Shaping a minibinder against the transcriptional regulator BetI

A tyrosine stands out on the target surface considered here: in the starting model, two helices of the binder meet around its ring. The target is the transcriptional regulator BetI from Eubacteriales, possibly just one domain of it, and the binder is a helical protein of 64 residues. All structures and binding outcomes here are computational estimates, and none has been measured.

Target sequence: MNCSQDTKDKIIEAAGIMIKEKTDVNKITVRGIAKLAGVGTGLINYYFGSKDNLLAAAIEKRVDDAVAQILNRAEMQSMDPAERIKNMLDTIFELSEAYEKLAKFMLTMEVQRGSMQVELYMIPMLKELFQNRKNELELRIIALQIIQPLQVAIISASTFKLYSGVDIYKKEERRKFIDTLVNNVAGDARGE

Starting binder sequence: MRKATDEDWREFFRLYEAWTENPEDPEAARRLLRFLEDNSDSPELRFLYVFFRALFRIADFLRR

Predicted complex (target, then binder):
Amino acid sequence: MNCSQDTKDKIIEAAGIMIKEKTDVNKITVRGIAKLAGVGTGLINYYFGSKDNLLAAAIEKRVDDAVAQILNRAEMQSMDPAERIKNMLDTIFELSEAYEKLAKFMLTMEVQRGSMQVELYMIPMLKELFQNRKNELELRIIALQIIQPLQVAIISASTFKLYSGVDIYKKEERRKFIDTLVNNVAGDARGE
Amino acid sequence: MRKATDEDWREFFRLYEAWTENPEDPEAARRLLRFLEDNSDSPELRFLYVFFRALFRIADFLRR
Repeated sequence: MNCSQDTKDKIIEAAGIMIKEKTDVNKITVRGIAKLAGVGTGLINYYFGSKDNLLAAAIEKRVDDAVAQILNRAEMQSMDPAERIKNMLDTIFELSEAYEKLAKFMLTMEVQRGSMQVELYMIPMLKELFQNRKNELELRIIALQIIQPLQVAIISASTFKLYSGVDIYKKEERRKFIDTLVNNVAGDARGE
Repeated sequence: MRKATDEDWREFFRLYEAWTENPEDPEAARRLLRFLEDNSDSPELRFLYVFFRALFRIADFLRR
């Protein structure tokens, strides 16, 4: 029982590593996952039934881990609001890298169909950052100023790299972009 | 593993637009998520389910 679950978890972890390292999930093979996990391909078929089932489980686990990072960390409550926003944006970029085609589809749909729901979900954090210094319209415009450049950078990553010099798939370069984006919006509020 | 049908996509976009147009209605979000969960035997709809589940959990946390 426990050894079986440990083996299953190793296979999921190996799949997650390959998703993180590949630019095209379709090029990931059961044989490649088996080699990385140190198991035979038959065991992958036994536990998961198919490559697609295994990749879905790995994707779900990575998303669940990212959400847990956001939701359950007591450290986030002690962090200043601007840093919490930056960390959340960085997590969103990491997920978009892992699921590039899906992320581009979702964000293109949001822009084309006029969804402002992500912006609205950001408002409580912006209220904490700005306290009573910004009215509702100002907060909503600030949310757009943060989210829409992130959407453009993900949808058009190659063109964004030519335009900005930033490769959003390199962590250090992405962090500089996120810092600049948030600081430009929040800097007047704090004098930072 | 089944491919998402045209009917699946029409229903997804109907529920998505209802959610977008009714930002204060938690039922719109719940109906969208339930549809995606019920159709997670399609890889495309399963990925959307995982994404929207995460989004709504984050949104609920930020409101608390």

That tyrosine is the target's Tyr121. Binder helix 1 lies against target Met109, Arg113 and Gln117, while helix 3 runs from target Ala56 and Glu60 toward Met88 and Tyr121. Mutations are always in the binder. Each variant is compared with the reference, the best design so far, which is initially the starting binder.

We begin with L55F/L62W in helix 3, where Leu55 touches target Tyr121 and Leu62 touches target Met88 and Met125. The pair is predicted to boost binding and becomes the reference. Phe55 reaches Val118 as well as Tyr121. Trp62 nestles among target Met88, Ile92 and Tyr121 and hydrogen bonds to Thr91. Larger rings probably fill this nonpolar region better, although the two mutations share the credit.

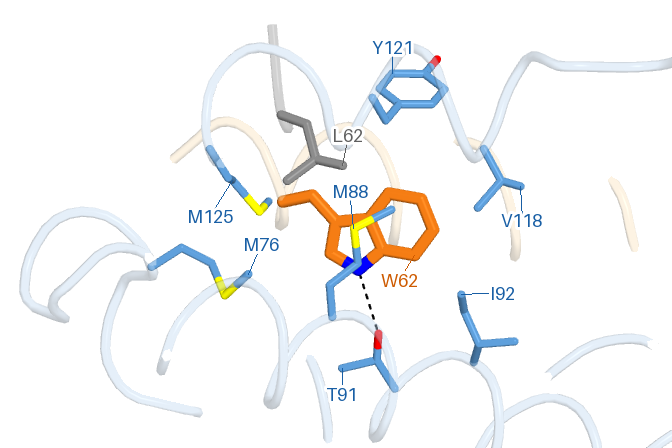
L62W near target Met88, Thr91, Ile92 and Tyr121, with the old side chain gray, the new one orange and target residues blue. In every panel, a dashed line is a polar contact in that particular model; only those that persist from model to model count as bonds in the text.

In F13S/F52W, the outgoing Phe13 of helix 1 rests against target Met109 and Arg113, and Phe52 of helix 3 against Met106. The calculation strongly disfavors this variant. Ser13 only grazes Arg113, and Trp52 trades Met106 for Val118. Uncovering both target methionines is a likely cost.

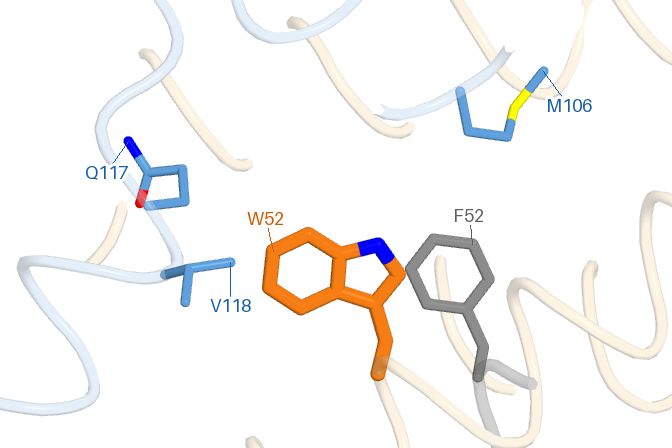
F52W with target Met106, Gln117 and Val118.

W19Y/F51L changes Trp19, which touches target Gln117 and hydrogen bonds to its backbone, and Phe51, which contacts target Leu102 and Met106. Predicted binding diminishes. Both replacements keep those partners, and Leu51 adds target Leu95, but binder Leu48 loses Met106 and Trp62 loses its bond to Thr91. The smaller side chains may subtly shift how the binder sits.

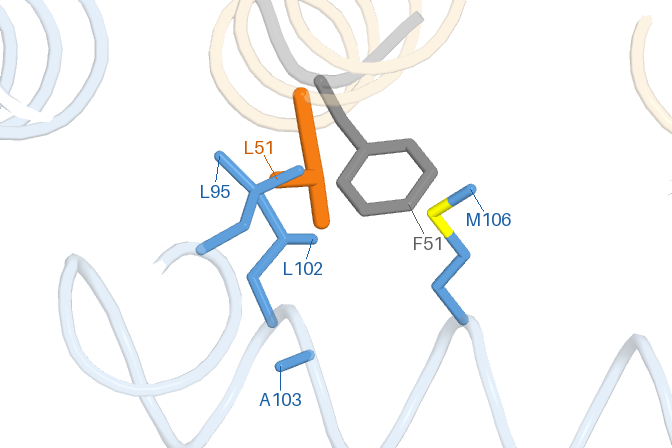
F51L with target Leu95, Leu102, Ala103 and Met106.

E17D/R46H alters two salt bridges: binder Glu17 pairs with target Arg113, and binder Arg46 pairs with target Glu60 while touching Ala56. The calculation favors the variant, and both mutations are carried forward. Asp17 keeps its salt bridge, His46 hydrogen bonds to Glu60, and binder Phe51 gains target Val63. Shorter side chains may hold these polar partners with less slack, but their separate effects are unknown.

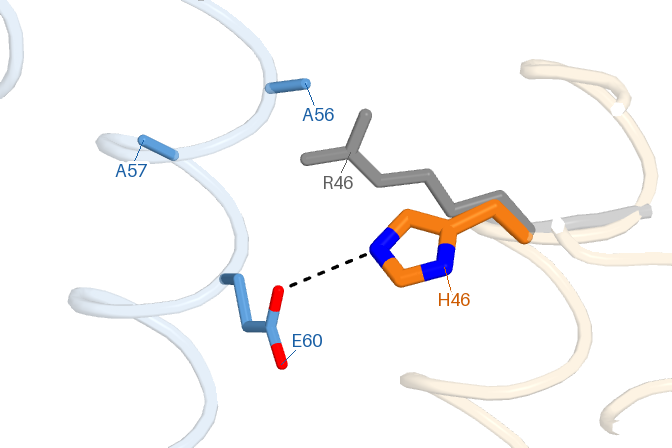
R46H with target Ala56, Ala57 and Glu60.

V50Y/F51I acts on the middle of helix 3. Val50 lies against target Glu60 and Val63, and Phe51 now sits among target Val63, Leu95, Leu102, Ala103 and Met106. Binding is predicted to diminish sharply. Tyr50 hydrogen bonds to Glu60 but leaves Val63, and Ile51 retains only Met106. A short, branched side chain probably cannot span the pocket as the ring does.

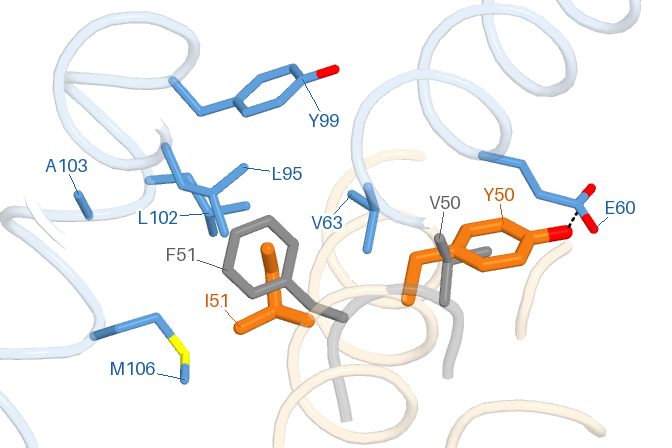
F51I and V50Y with target Glu60, Val63, Leu95, Leu102 and Met106.

R53K/R64N replaces Arg53, which forms salt bridges with target Glu60 and Asp64, and the terminal Arg64, whose backbone hydrogen bonds to the backbone of target Met76 and Gln77. This pair is heavily disfavored by the calculation. Lys53 holds Glu60 alone, and Asn64 makes no lasting contact. Release of the binder's tail may contribute, though the contacts do not explain why a new side chain undoes backbone bonds.

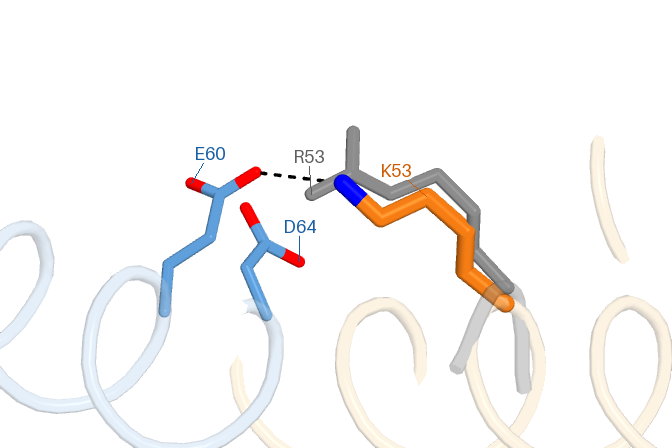
R53K with target Glu60 and Asp64.

F13T/F51L removes the ring covering target Met109 and Arg113 together with the ring in the pocket between target Val63 and Met106. The result is a large predicted loss of binding. Thr13 hardly reaches Arg113, Leu51 this time merely brushes Leu95, and binder Ile58 loses target Ile70 and Leu95. Both helices appear to give up nonpolar support.

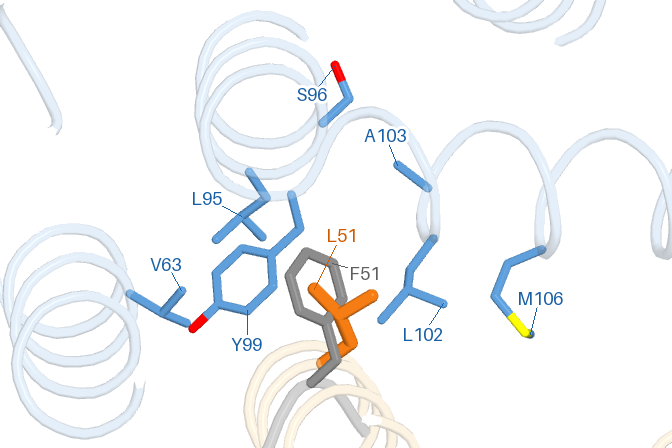
F51L with target Val63, Leu95, Tyr99, Leu102 and Met106.

In I58L/R64Q, the original Ile58 contacts target Val67, Ile70 and Leu95, and Arg64 makes its backbone bonds to target Met76 and Gln77. The calculation disfavors the change. Leu58 keeps only Ile70, and Gln64 has no stable partner. Leucine and isoleucine are the same size but branch at different carbons, so shape may matter here, though the loosened tail could equally be responsible.

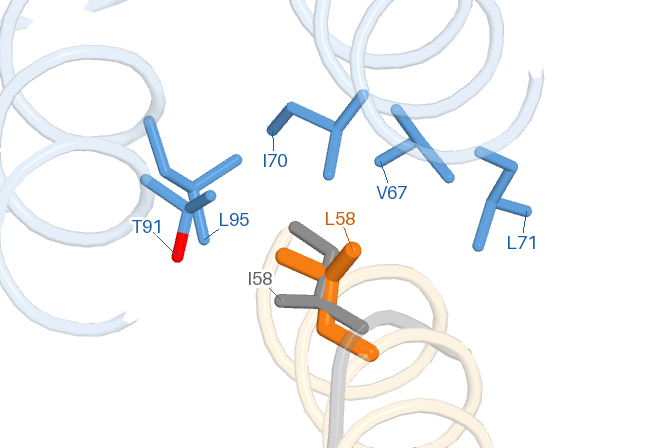
I58L with target Val67, Ile70 and Leu95.

F47Y/R53L changes Phe47, which lies against target Ala56 and Ile59, and Arg53, the partner of target Glu60 and Asp64. Predicted binding is essentially unchanged. Tyr47 keeps its neighbors and adds target Tyr99, while Leu53 loses steady contact. Either the salt bridges contribute little, as is common for solvent-exposed pairs, or a gain offsets their loss. The reference stays as it is.

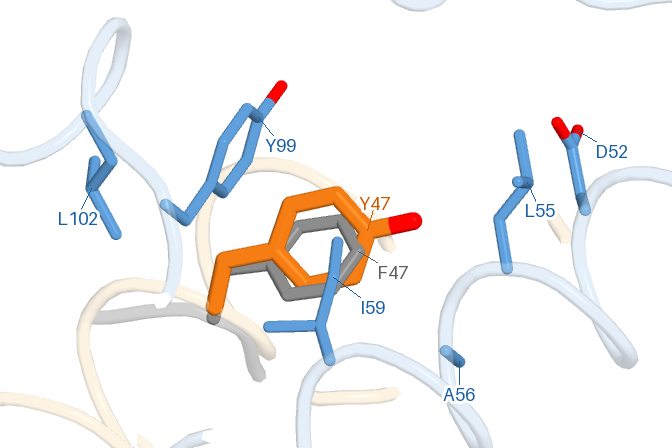
F47Y with target Ala56, Ile59, Tyr99 and Leu102.

F47L, on its own, replaces the same ring beside target Ala56 and Ile59. It is predicted to boost binding and joins the reference. Leu47 keeps both partners, and binder Ala54 now meets target Leu95. A smaller nonpolar side chain may let the helix settle more comfortably. However, the Ala54 contact also appears in the preceding variant, so the contacts do not fully explain the gain.

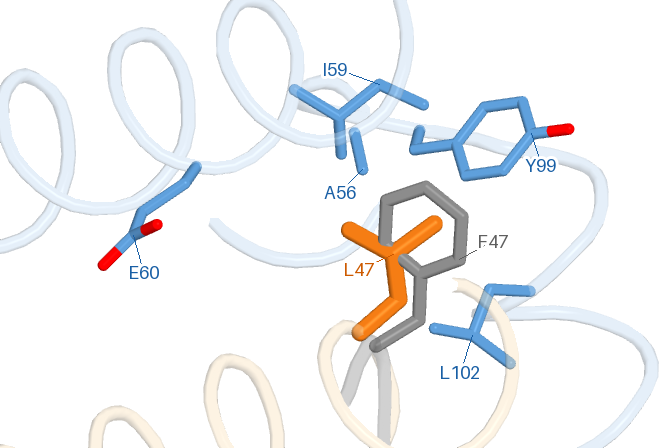
F47L with target Ala56, Ile59 and Glu60.

V50I/R63L concerns Val50, next to target Glu60 and Val63, and Arg63, which leans on target Tyr121 and makes a backbone hydrogen bond with Gln77. The calculation is about indifferent, and the pair is not kept. Ile50 and Leu63 preserve all these contacts, which suggests that the binder's charge at position 63 is dispensable.

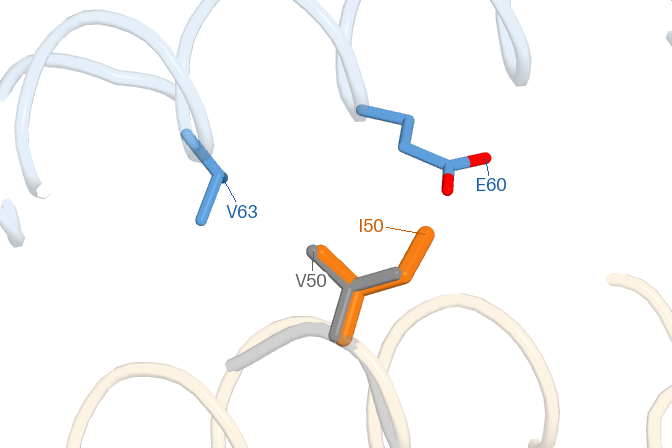
V50I with target Glu60 and Val63.

F13W/V50I enlarges the binder residues facing target Met109 and Arg113 on one side and target Glu60 and Val63 on the other. This combination is predicted to diminish binding. Ile50 keeps its partners, and Trp13 keeps its own while adding target Phe105. The contacts offer no clear reason for the loss, a reminder that touching more of the target need not mean fitting it better.

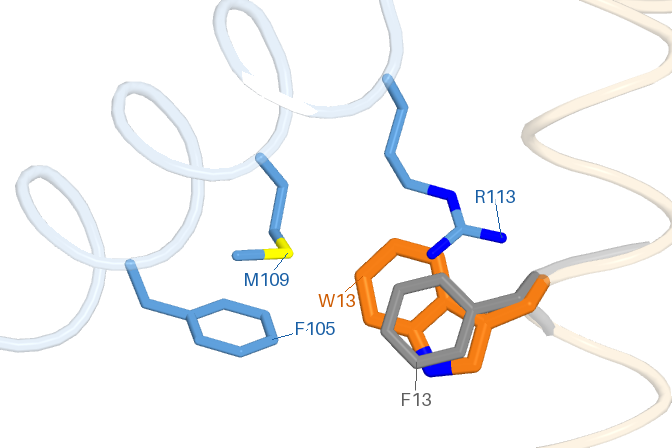
F13W with target Phe105, Met109 and Arg113.

F13Q/V50R puts polar side chains at the same positions, replacing Phe13 over target Met109 and Arg113 and Val50 beside target Glu60 and Val63. The calculation disfavors it by a wide margin. Gln13 retains only Arg113. Arg50 forms salt bridges with target Glu60 and Asp64 and a backbone hydrogen bond with Tyr99, but leaves Val63, while binder Leu47 slips off Ala56 and Ile59. The new polar bonds apparently cannot repay the lost nonpolar contact.

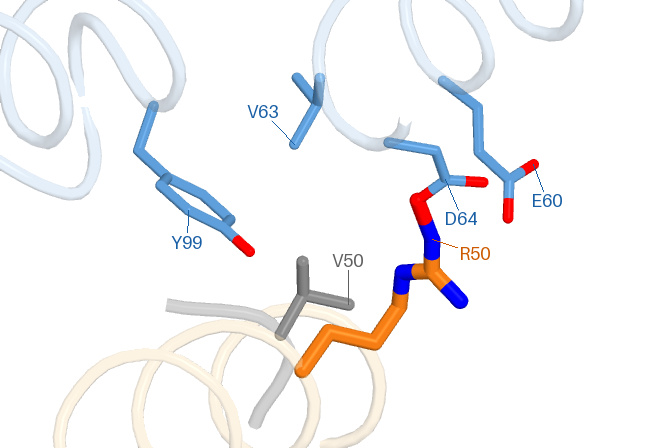
V50R with target Glu60, Val63, Asp64 and Tyr99.

H46R/F51Y restores arginine where His46 hydrogen bonds to target Glu60, and adds a hydroxyl to Phe51, whose pocket now includes target Tyr99. The variant is disfavored by the calculation. Arg46 regains its salt bridge and touches target Ala57. Tyr51 hydrogen bonds to target Glu110 and keeps Tyr99 and Met106, but leaves Val63, Leu95, Leu102 and Ala103. The hydroxyl may draw the ring toward a polar partner, although the reversal at position 46 could also contribute.

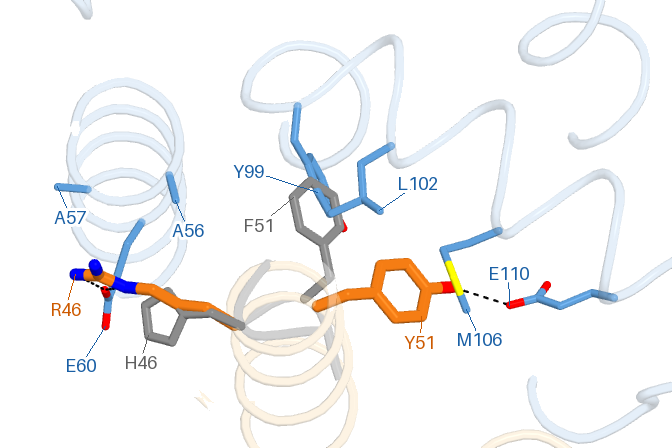
F51Y and H46R with target Glu60, Tyr99, Met106 and Glu110.

V50I alone lengthens the side chain beside target Glu60 and Val63 by one carbon. Predicted binding holds about level, so Val50 stays. Ile50 has the same partners as valine, and the extra carbon seems to be merely tolerated. This points to Trp13 as the likely cause of the loss in F13W/V50I.

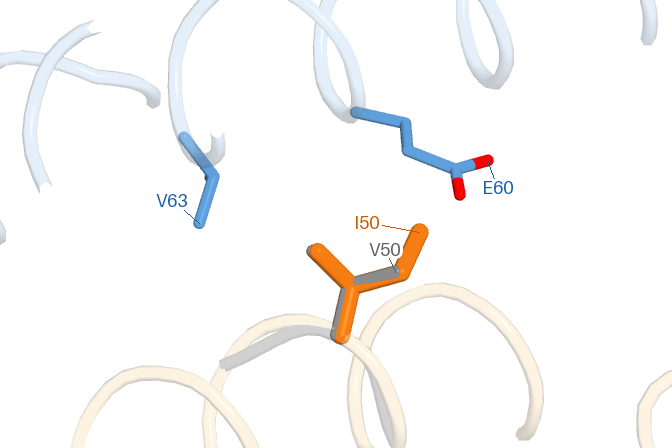
V50I with target Glu60 and Val63.

P43D changes a proline at the start of helix 3 that only skims target Asp52, Asn53 and Ala56. The calculation shows no real preference, and the mutation is set aside. Asp43 rests against Ala56 without forming a salt bridge or hydrogen bond to the target. This position is probably too peripheral for the exchange to matter.

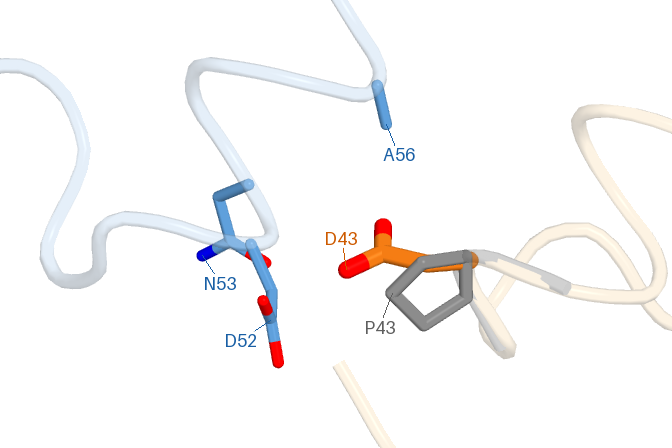
P43D with target Asp52, Asn53 and Ala56.

W19Y/F51Y places tyrosine at both Trp19, the partner of target Gln117, and Phe51, in the pocket around target Leu95 and Leu102. A drop in binding is predicted. Tyr19 preserves the Gln117 contacts, whereas Tyr51 again bonds to target Glu110 and keeps only Met106 of its pocket. The repeated pattern suggests that a hydroxyl suits this pocket poorly, though neither mutation is tested alone.

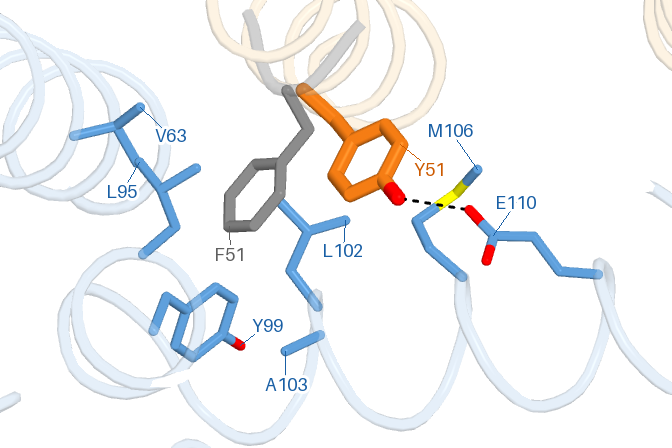
F51Y with target Leu95, Leu102, Met106 and Glu110.

The best design overall is the reference established by F47L, carrying E17D/R46H/F47L/L55F/L62W. The calculation favors it far above the starting binder, and its interface is modelled with confidence.

Final binder sequence: MRKATDEDWREFFRLYDAWTENPEDPEAARRLLRFLEDNSDSPELHLLYVFFRAFFRIADFWRR

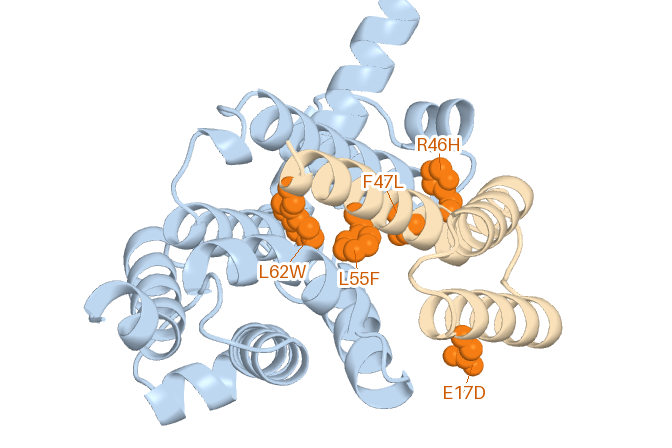
The whole final complex, with the target pale blue, the binder pale orange and side chains that differ from the start as orange spheres.

For this target, the predictions favor a well-fitted nonpolar face on binder helix 3. They favor phenylalanine at 51 in the pocket around target Leu95, Leu102 and Met106, and leucine over phenylalanine at 47. Phe55 and Trp62 are favored as a pair around target Tyr121, and Ile58 fits against target Val67, Ile70 and Leu95. On helix 1, they favor phenylalanine at 13, covering target Met109 and Arg113. Among polar residues, Asp17 and His46 are favored together, facing target Arg113 and Glu60.

Binder position 50 accepts valine or isoleucine, and positions 43 and 63 appear tolerant. Trp19, Phe52 and Arg64 are worth retaining, since every variant replacing them is disfavored, although always with a second mutation present. The calculation argues against polar residues or tryptophan at 13, against aliphatic residues or tyrosine at 51 and against long or bulky polar residues at 50, mostly on the evidence of paired mutations. Above all, it disfavors giving up nonpolar contact for a new hydrogen bond or salt bridge.